# Nanobody variants against ribosomal protein L30e

The target is archaeal 50S ribosomal protein L30e: MPIRLTRFHTPEERAVIERISQEVSVVKETGEIVYGAESTIQALQTETAQIVLITRYGKREIINKLKYLCKLSDTPFFMFPGDVRELGEACDRSHGISALAVLNPGSSDILKLNQGEDIESR

Starting nanobody, numbered sequentially along the chain: EVQLVESGGGLVQAGGSLRLSCVASGITQPLALAAWYRQPPGNERDWVATIFAGTKYYADSVKGRFTVSRDNAKNTLYLQMNSLEPEDTATYYCWDFNYMIWGQGTLVTVSS

Here is the predicted structure of the unmutated complex.
Amino acid sequence: MPIRLTRFHTPEERAVIERISQEVSVVKETGEIVYGAESTIQALQTETAQIVLITRYGKREIINKLKYLCKLSDTPFFMFPGDVRELGEACDRSHGISALAVLNPGSSDILKLNQGEDIESR
Amino acid sequence: EVQLVESGGGLVQAGGSLRLSCVASGITQPLALAAWYRQPPGNERDWVATIFAGTKYYADSVKGRFTVSRDNAKNTLYLQMNSLEPEDTATYYCWDFNYMIWGQGTLVTVSS
């Protein structure tokens, strides 16, 4: 699934974006995601989110609130290195997305994004 | 409050080795997407190496000489620097992409 990039990205940023797009695609087919800042906040407040993705180019207030809620609920988060349009395209959606919550990873490795050297390359 | 603190810098002869450490405190998850940058005297901050999901990326100028790694049990990111050259002289910084923070830096000076 090719992602149209609207910003300059370093090679490692592109690799991260592409890997996230791959994992989100698997979650969409075999798991459960909610999209958008409000739905993500709700998922964090009800403790149903297993990992949260947040754009690094969104509003700082929203980013800080989401990171705070993740800390309070011991929910992992990952800062997506693209803008709202690029995250939306990674999710195969027609509009920008500032954040999403994965409720069920399905058969994806999305929960491994924040685990470091324990994750093998695909 | 999340903090990154670099250490291990110093004066080393060309051809020598150093291992830099970046210790994270106040974190709630491992440093899954993190990088080393360096700033040579009088120059801009340059990318050195990145570690993501078990994959490691290096700038061309350091490939084969530098190795990035991490120890999640110690919340520490490492940069092993071998075959150091005078051009490697810089203040080295760690950066975490998820917490969006820099360390304060550690100075490496490589003499000929």

All structures and binding outcomes here are computed predictions, not experimental measurements.

## The CDR1 and CDR2 loops

In the first trial, predicted binding with Q29W and G54I worsens sharply. Binder Gln29, in CDR1, packs against target Phe77 and hydrogen-bonds to its backbone and to target Asn114, while Gly54, in CDR2, only grazes the target's C-terminal loop. The variant has no reliable placement, so lost hydrogen bonds and added bulk are both possible causes.

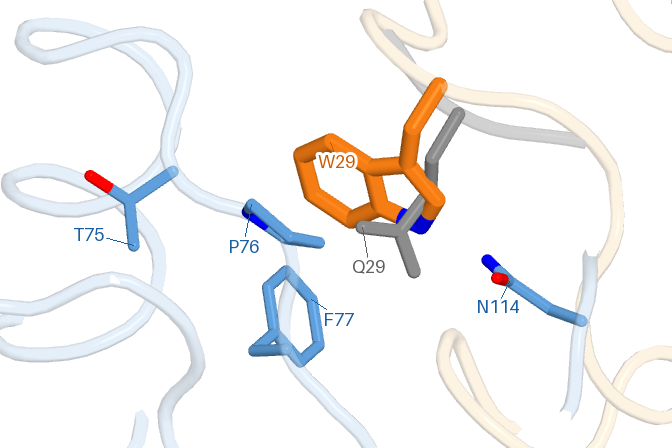
Q29W, with the old side chain in gray, the new one in orange and target residues, including Phe77 and Asn114, in blue. Each close-up shows one of several predicted models, with close polar atoms joined by dashes; some don't hold up in repeat predictions, and the text doesn't count them.

Swapping in A53F is predicted to leave the nanobody a weaker binder. In CDR2, Ala53 skims target Gly116 and Ile119, whereas phenylalanine packs against target Arg19, Asp109, Lys112 and Leu113. Binder Gln29 meanwhile loses its hydrogen bond to target Asn114. The large ring may fit poorly among these mostly charged neighbors, and the starting design remains the incumbent.

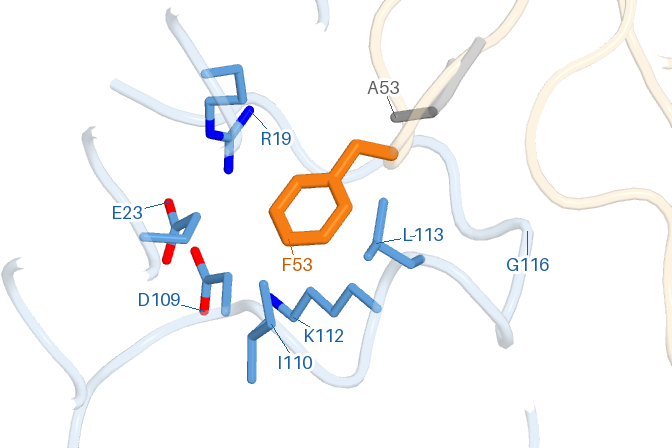
A53F with target Arg19, Asp109, Lys112 and Leu113.

## CDR3, its neighboring loops and the target's Phe77 strand

Relative to the incumbent, Q29I with Y99L makes a poorer predicted binder, whose pose is uncertain. Both original residues, Gln29 and CDR3 Tyr99, rest on target Phe77. Isoleucine cannot make glutamine's side-chain hydrogen bonds and leucine lacks an aromatic face, so either could be responsible.

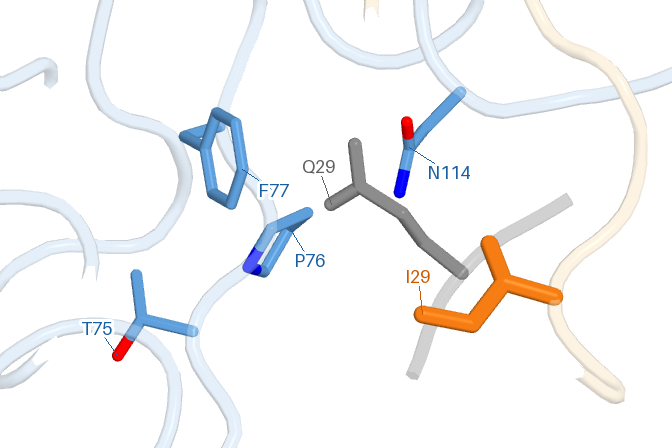
Q29I with target Pro76, Phe77 and Asn114.

Upon T28I, A53K, T55V and N98Y, the complex is predicted to form far less readily, and no dependable pose emerges. Binder Thr28, Ala53 and Thr55 have little or no contact to lose. Binder Asn98, however, packs on target Phe78 and Met79, hydrogen-bonds to the Met79 backbone and uses its own backbone to bond with target Lys67. Tyrosine may not fit this CDR3 site, although the four changes cannot be separated.

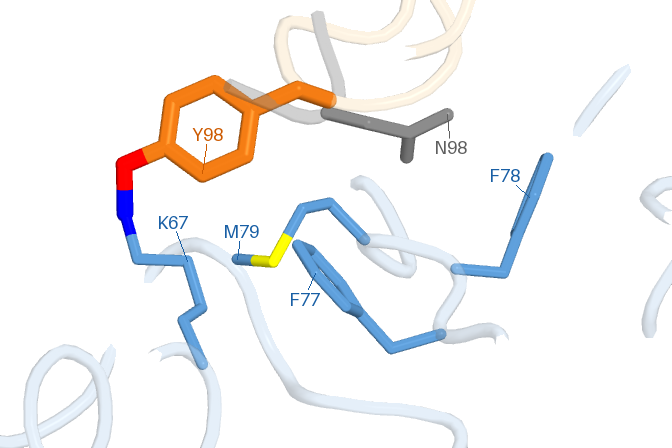
N98Y with target Lys67, Phe77, Phe78 and Met79.

If Y99F is applied, predicted binding goes up, and this variant becomes the incumbent. Binder residue 99 packs on target Phe77 before and after, so the contacts do not explain the gain. Possibly the ring does the useful work, and the tyrosine hydroxyl is a small liability beside a nonpolar partner.

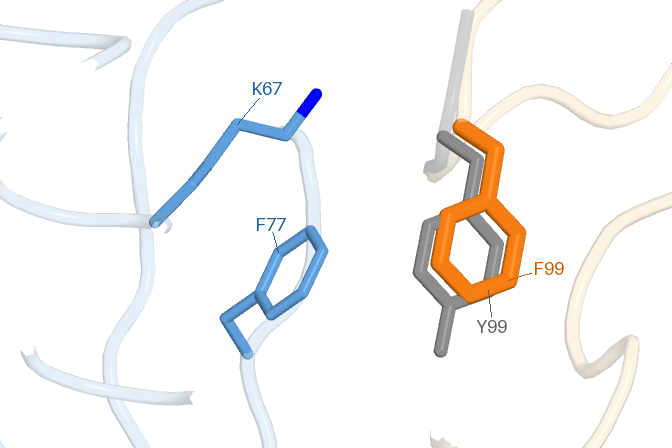
Y99F with target Lys67 and Phe77.

Binding with G54Y, Y57G, F97T and N98H worsens greatly in the prediction, which finds no trustworthy pose. Glycine at binder position 57 removes a CDR2 ring from Glu12 and Ala15 of a target helix, and histidine displaces Asn98 from its hydrogen bond to the target's Met79 backbone. Binder Gly54 and Phe97 make only glancing contacts. The first two losses are plausible causes, but neither is tested alone.

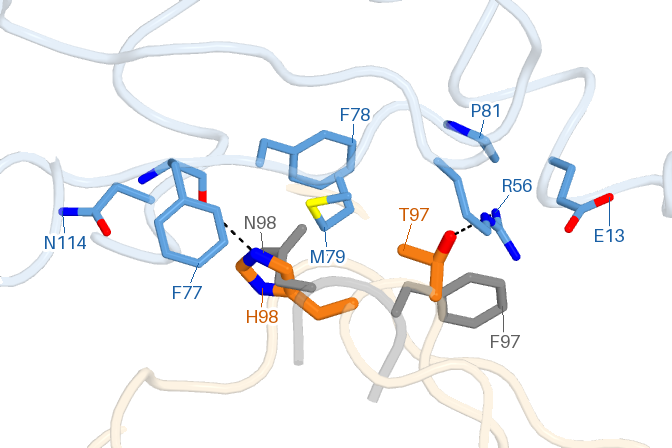
N98H and F97T with target Glu13, Arg56, Phe78 and Met79.

Swapping in M100E yields a stronger predicted binder and a new incumbent. In CDR3, Met100 packs on target Met79, whereas glutamate forms salt bridges with target Arg60 and Lys67. Binder Ala53 also gains packing on target Ile119. Pairing an acid with this basic helix appears to be worth more than the nonpolar contact it replaces.

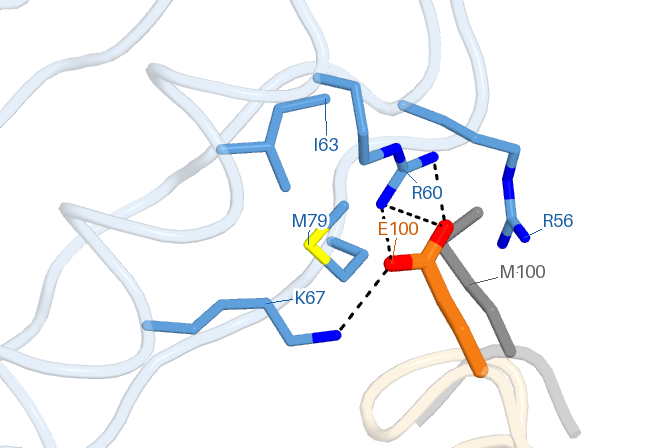
M100E with target Arg60, Lys67 and Met79.

## The surface around target Val16, Phe78 and Leu113

Relative to the incumbent, L33F with Y57F makes a better predicted binder, and both changes are carried forward. In CDR1, Phe33 keeps leucine's contacts with target Val16 and Phe78 and also reaches Pro81. Binder Phe57 lies on target Glu12 and Ala15, as tyrosine did. Binder Thr50 and Ala53 lose their packing on target Glu12 and Ile119, respectively. Fuller coverage of the nonpolar patch may explain the gain, though the two changes share the credit.

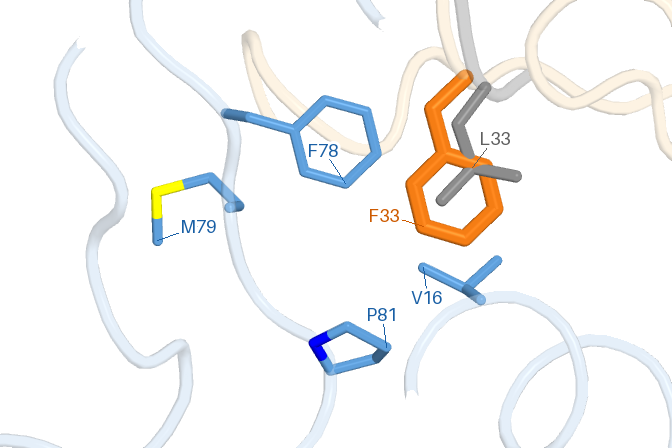
L33F with target Val16, Phe78 and Pro81.

Upon P30S and F52N, the modelled complex forms much less readily and cannot be placed with confidence. Binder Pro30 merely brushes target Asn114, but Phe52, in CDR2, packs against target Val16, Arg19, Phe78 and Leu113. A small polar asparagine would cover that surface poorly, making it the likelier cause, although losing proline could also loosen CDR1.

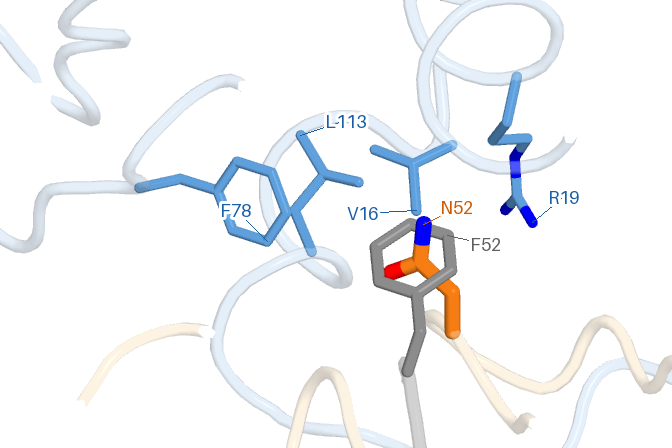
F52N with target Val16, Arg19, Phe78 and Leu113.

If A32T, A53L, G54S and F97Y are applied together, predicted binding goes up, and all four enter the incumbent. Binder Thr32 keeps alanine's packing on target Asn114, and adds both packing on Leu113 and a hydrogen bond to its backbone. Binder Leu53 also settles on Leu113, which alanine only skimmed. Ser54 has no lasting contact, and Tyr97 remains peripheral. Elsewhere, binder Pro30 and Thr50 gain packing on target Asn114 and Glu12, respectively, while framework Asn72 loses its hydrogen bond to the target's Gln115 backbone. A closer hold on Leu113 is a reasonable explanation, but no single change is isolated.

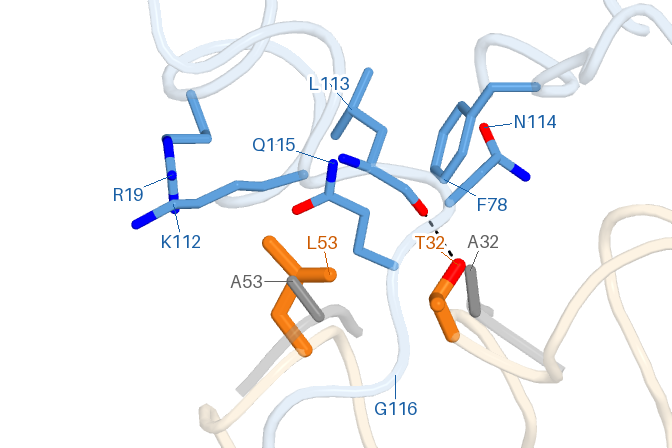
A32T and A53L with target Lys112, Leu113 and Asn114.

Predicted binding with F52R worsens sharply, leaving no reliable pose. This change alone removes the binder ring that spans target Val16, Arg19, Phe78 and Leu113. Arginine would put a positive charge on a mostly nonpolar surface beside Arg19. Together with the asparagine variant, this suggests that position 52 needs a large hydrophobic side chain.

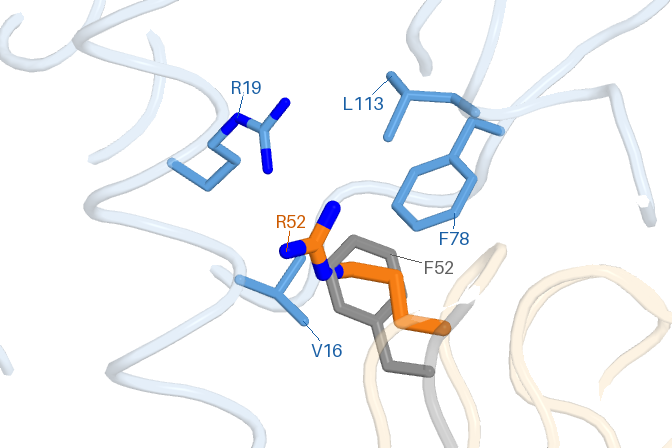
F52R with target Val16, Arg19, Phe78 and Leu113.

Swapping in L53F is expected to leave the nanobody a weaker binder. Phenylalanine retains leucine's packing on target Leu113 and adds Lys112, so no lost contact accounts for the decline. Phenylalanine here has now fared worse than both alanine and leucine, which suggests that its size or shape is unsuitable.

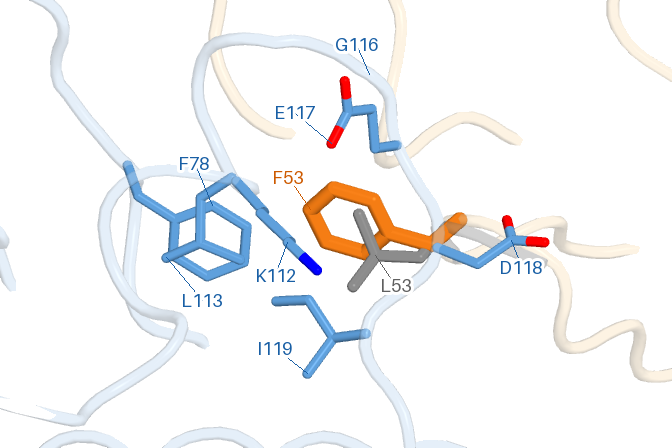
L53F with target Lys112, Leu113 and Gly116.

## CDR1 and the region around target Arg56

Relative to the incumbent, P30T with Y97L makes a poorer predicted binder. Binder Pro30 packs on target Asn114 and Gly116, whereas threonine hydrogen-bonds to the Asn114 backbone and packs on Gln115. In CDR3, Tyr97 grazes target Glu12, Arg56 and Met79, whereas Leu97 bonds through its backbone to Arg56. Binder Glu100 also gains a salt bridge to Arg56. These added bonds do not explain the decline, which might reflect the loss of proline's rigidity or tyrosine's ring.

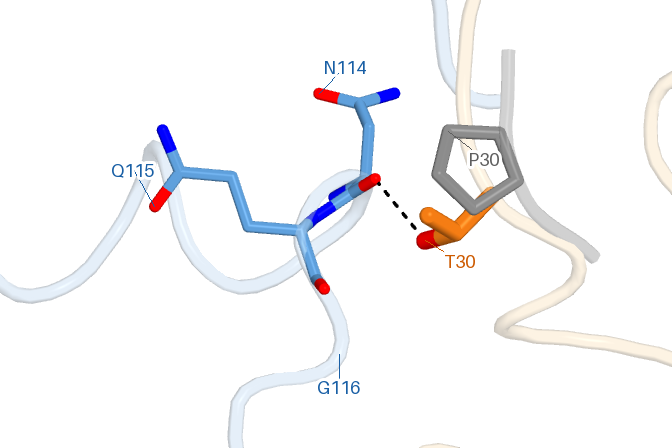
P30T with target Asn114, Gln115 and Gly116.

Upon F33I, the complex is predicted to form less readily, and the pose shifts. Binder Ile33 keeps target Phe78 but loses Val16. Binder Thr32 gives up its hydrogen bond and packing at target Leu113 and Asn114 and moves onto Gly116, while Phe52 picks up target Phe8 and Ile20. The shorter, branched side chain seems unable to span the patch and keep CDR1 seated.

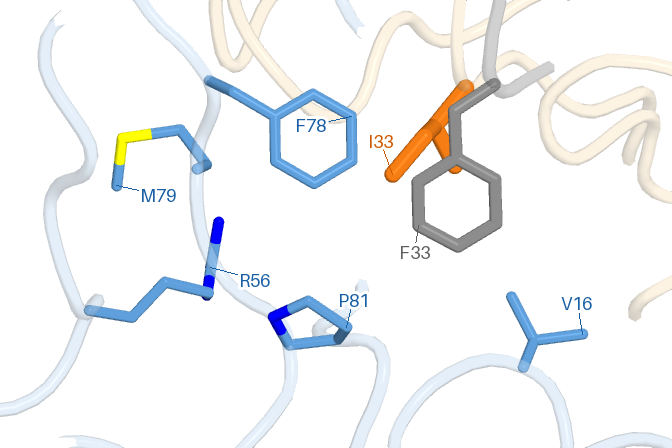
F33I with target Val16, Phe78 and Pro81.

If I51L and Y97L are applied, predicted binding goes down. Binder position 51, in CDR2, has no persistent target contact with either side chain. Leu97 again makes a backbone hydrogen bond to target Arg56 and now packs on it too, so the contacts leave the decline unexplained. Both variants carrying Y97L fare worse, which casts suspicion on it without isolating it.

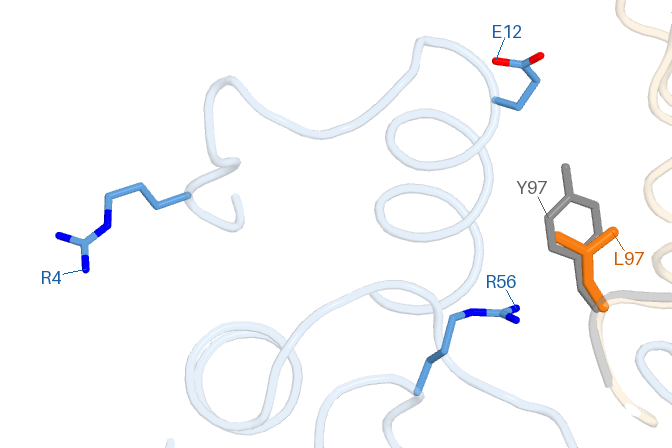
Y97L with target Arg4, Glu12 and Arg56.

Binding with E100Q worsens in the model. The salt bridges from binder Glu100 to target Arg60 and Lys67 give way to a hydrogen bond with Lys67 alone. In the framework, Ser69 gains packing on target Ile119 and Asn72 loses it on Gly116. Glutamine is similar in shape but neutral, so this result and the earlier comparison with methionine both point to the negative charge.

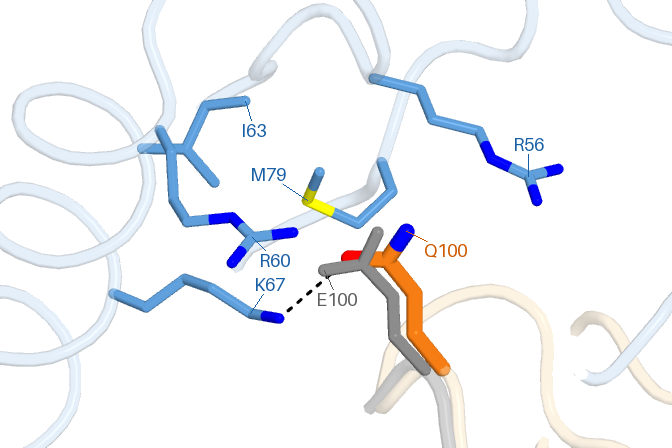
E100Q with target Arg60 and Lys67.

## What the predictions favor

The best design carries A32T, L33F, A53L, G54S, Y57F, F97Y, Y99F and M100E. It has a confidently modelled interface and is predicted to bind far better than the starting nanobody.

Final sequence: EVQLVESGGGLVQAGGSLRLSCVASGITQPLTFAAWYRQPPGNERDWVATIFLSTKFYADSVKGRFTVSRDNAKNTLYLQMNSLEPEDTATYYCWDYNFEIWGQGTLVTVSS

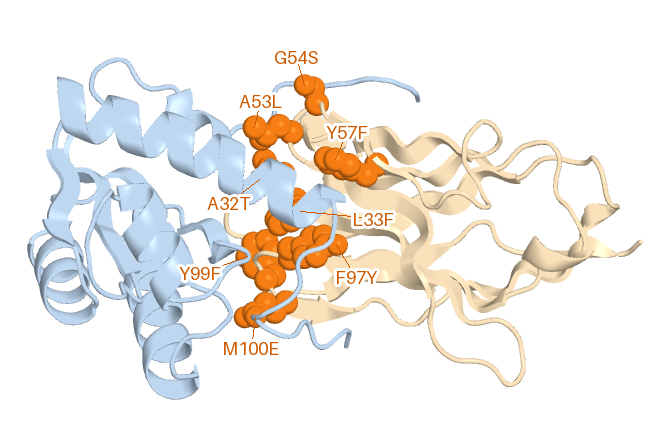
The whole final complex, with the target in pale blue, the binder in pale orange and side chains that differ from the start as orange spheres.

The predictions favor aromatic side chains at binder positions 33 and 52, covering target Val16 and Phe78, and a phenylalanine at 99 against target Phe77. They also favor an acid at 100, paired with target Arg60 and Lys67.

Support for other positions comes from combined changes and is less direct. Binder Gln29 and Asn98 offer compact amides to the backbone of the target strand at Phe77 and Met79. Binder Pro30, Thr32 and Leu53 fit around target Leu113 and Asn114, and a ring at 57 lies along the helix bearing Glu12 and Ala15.

The predictions disfavor arginine, and probably other polar residues, at binder position 52, as well as isoleucine at 33, phenylalanine at 53 and a neutral residue at 100. Replacing Gln29, Tyr97 or Asn98 calls for caution. On this target, additional contacts alone do not ensure better predicted binding, and matching each side chain's size and charge to its site appears to matter more.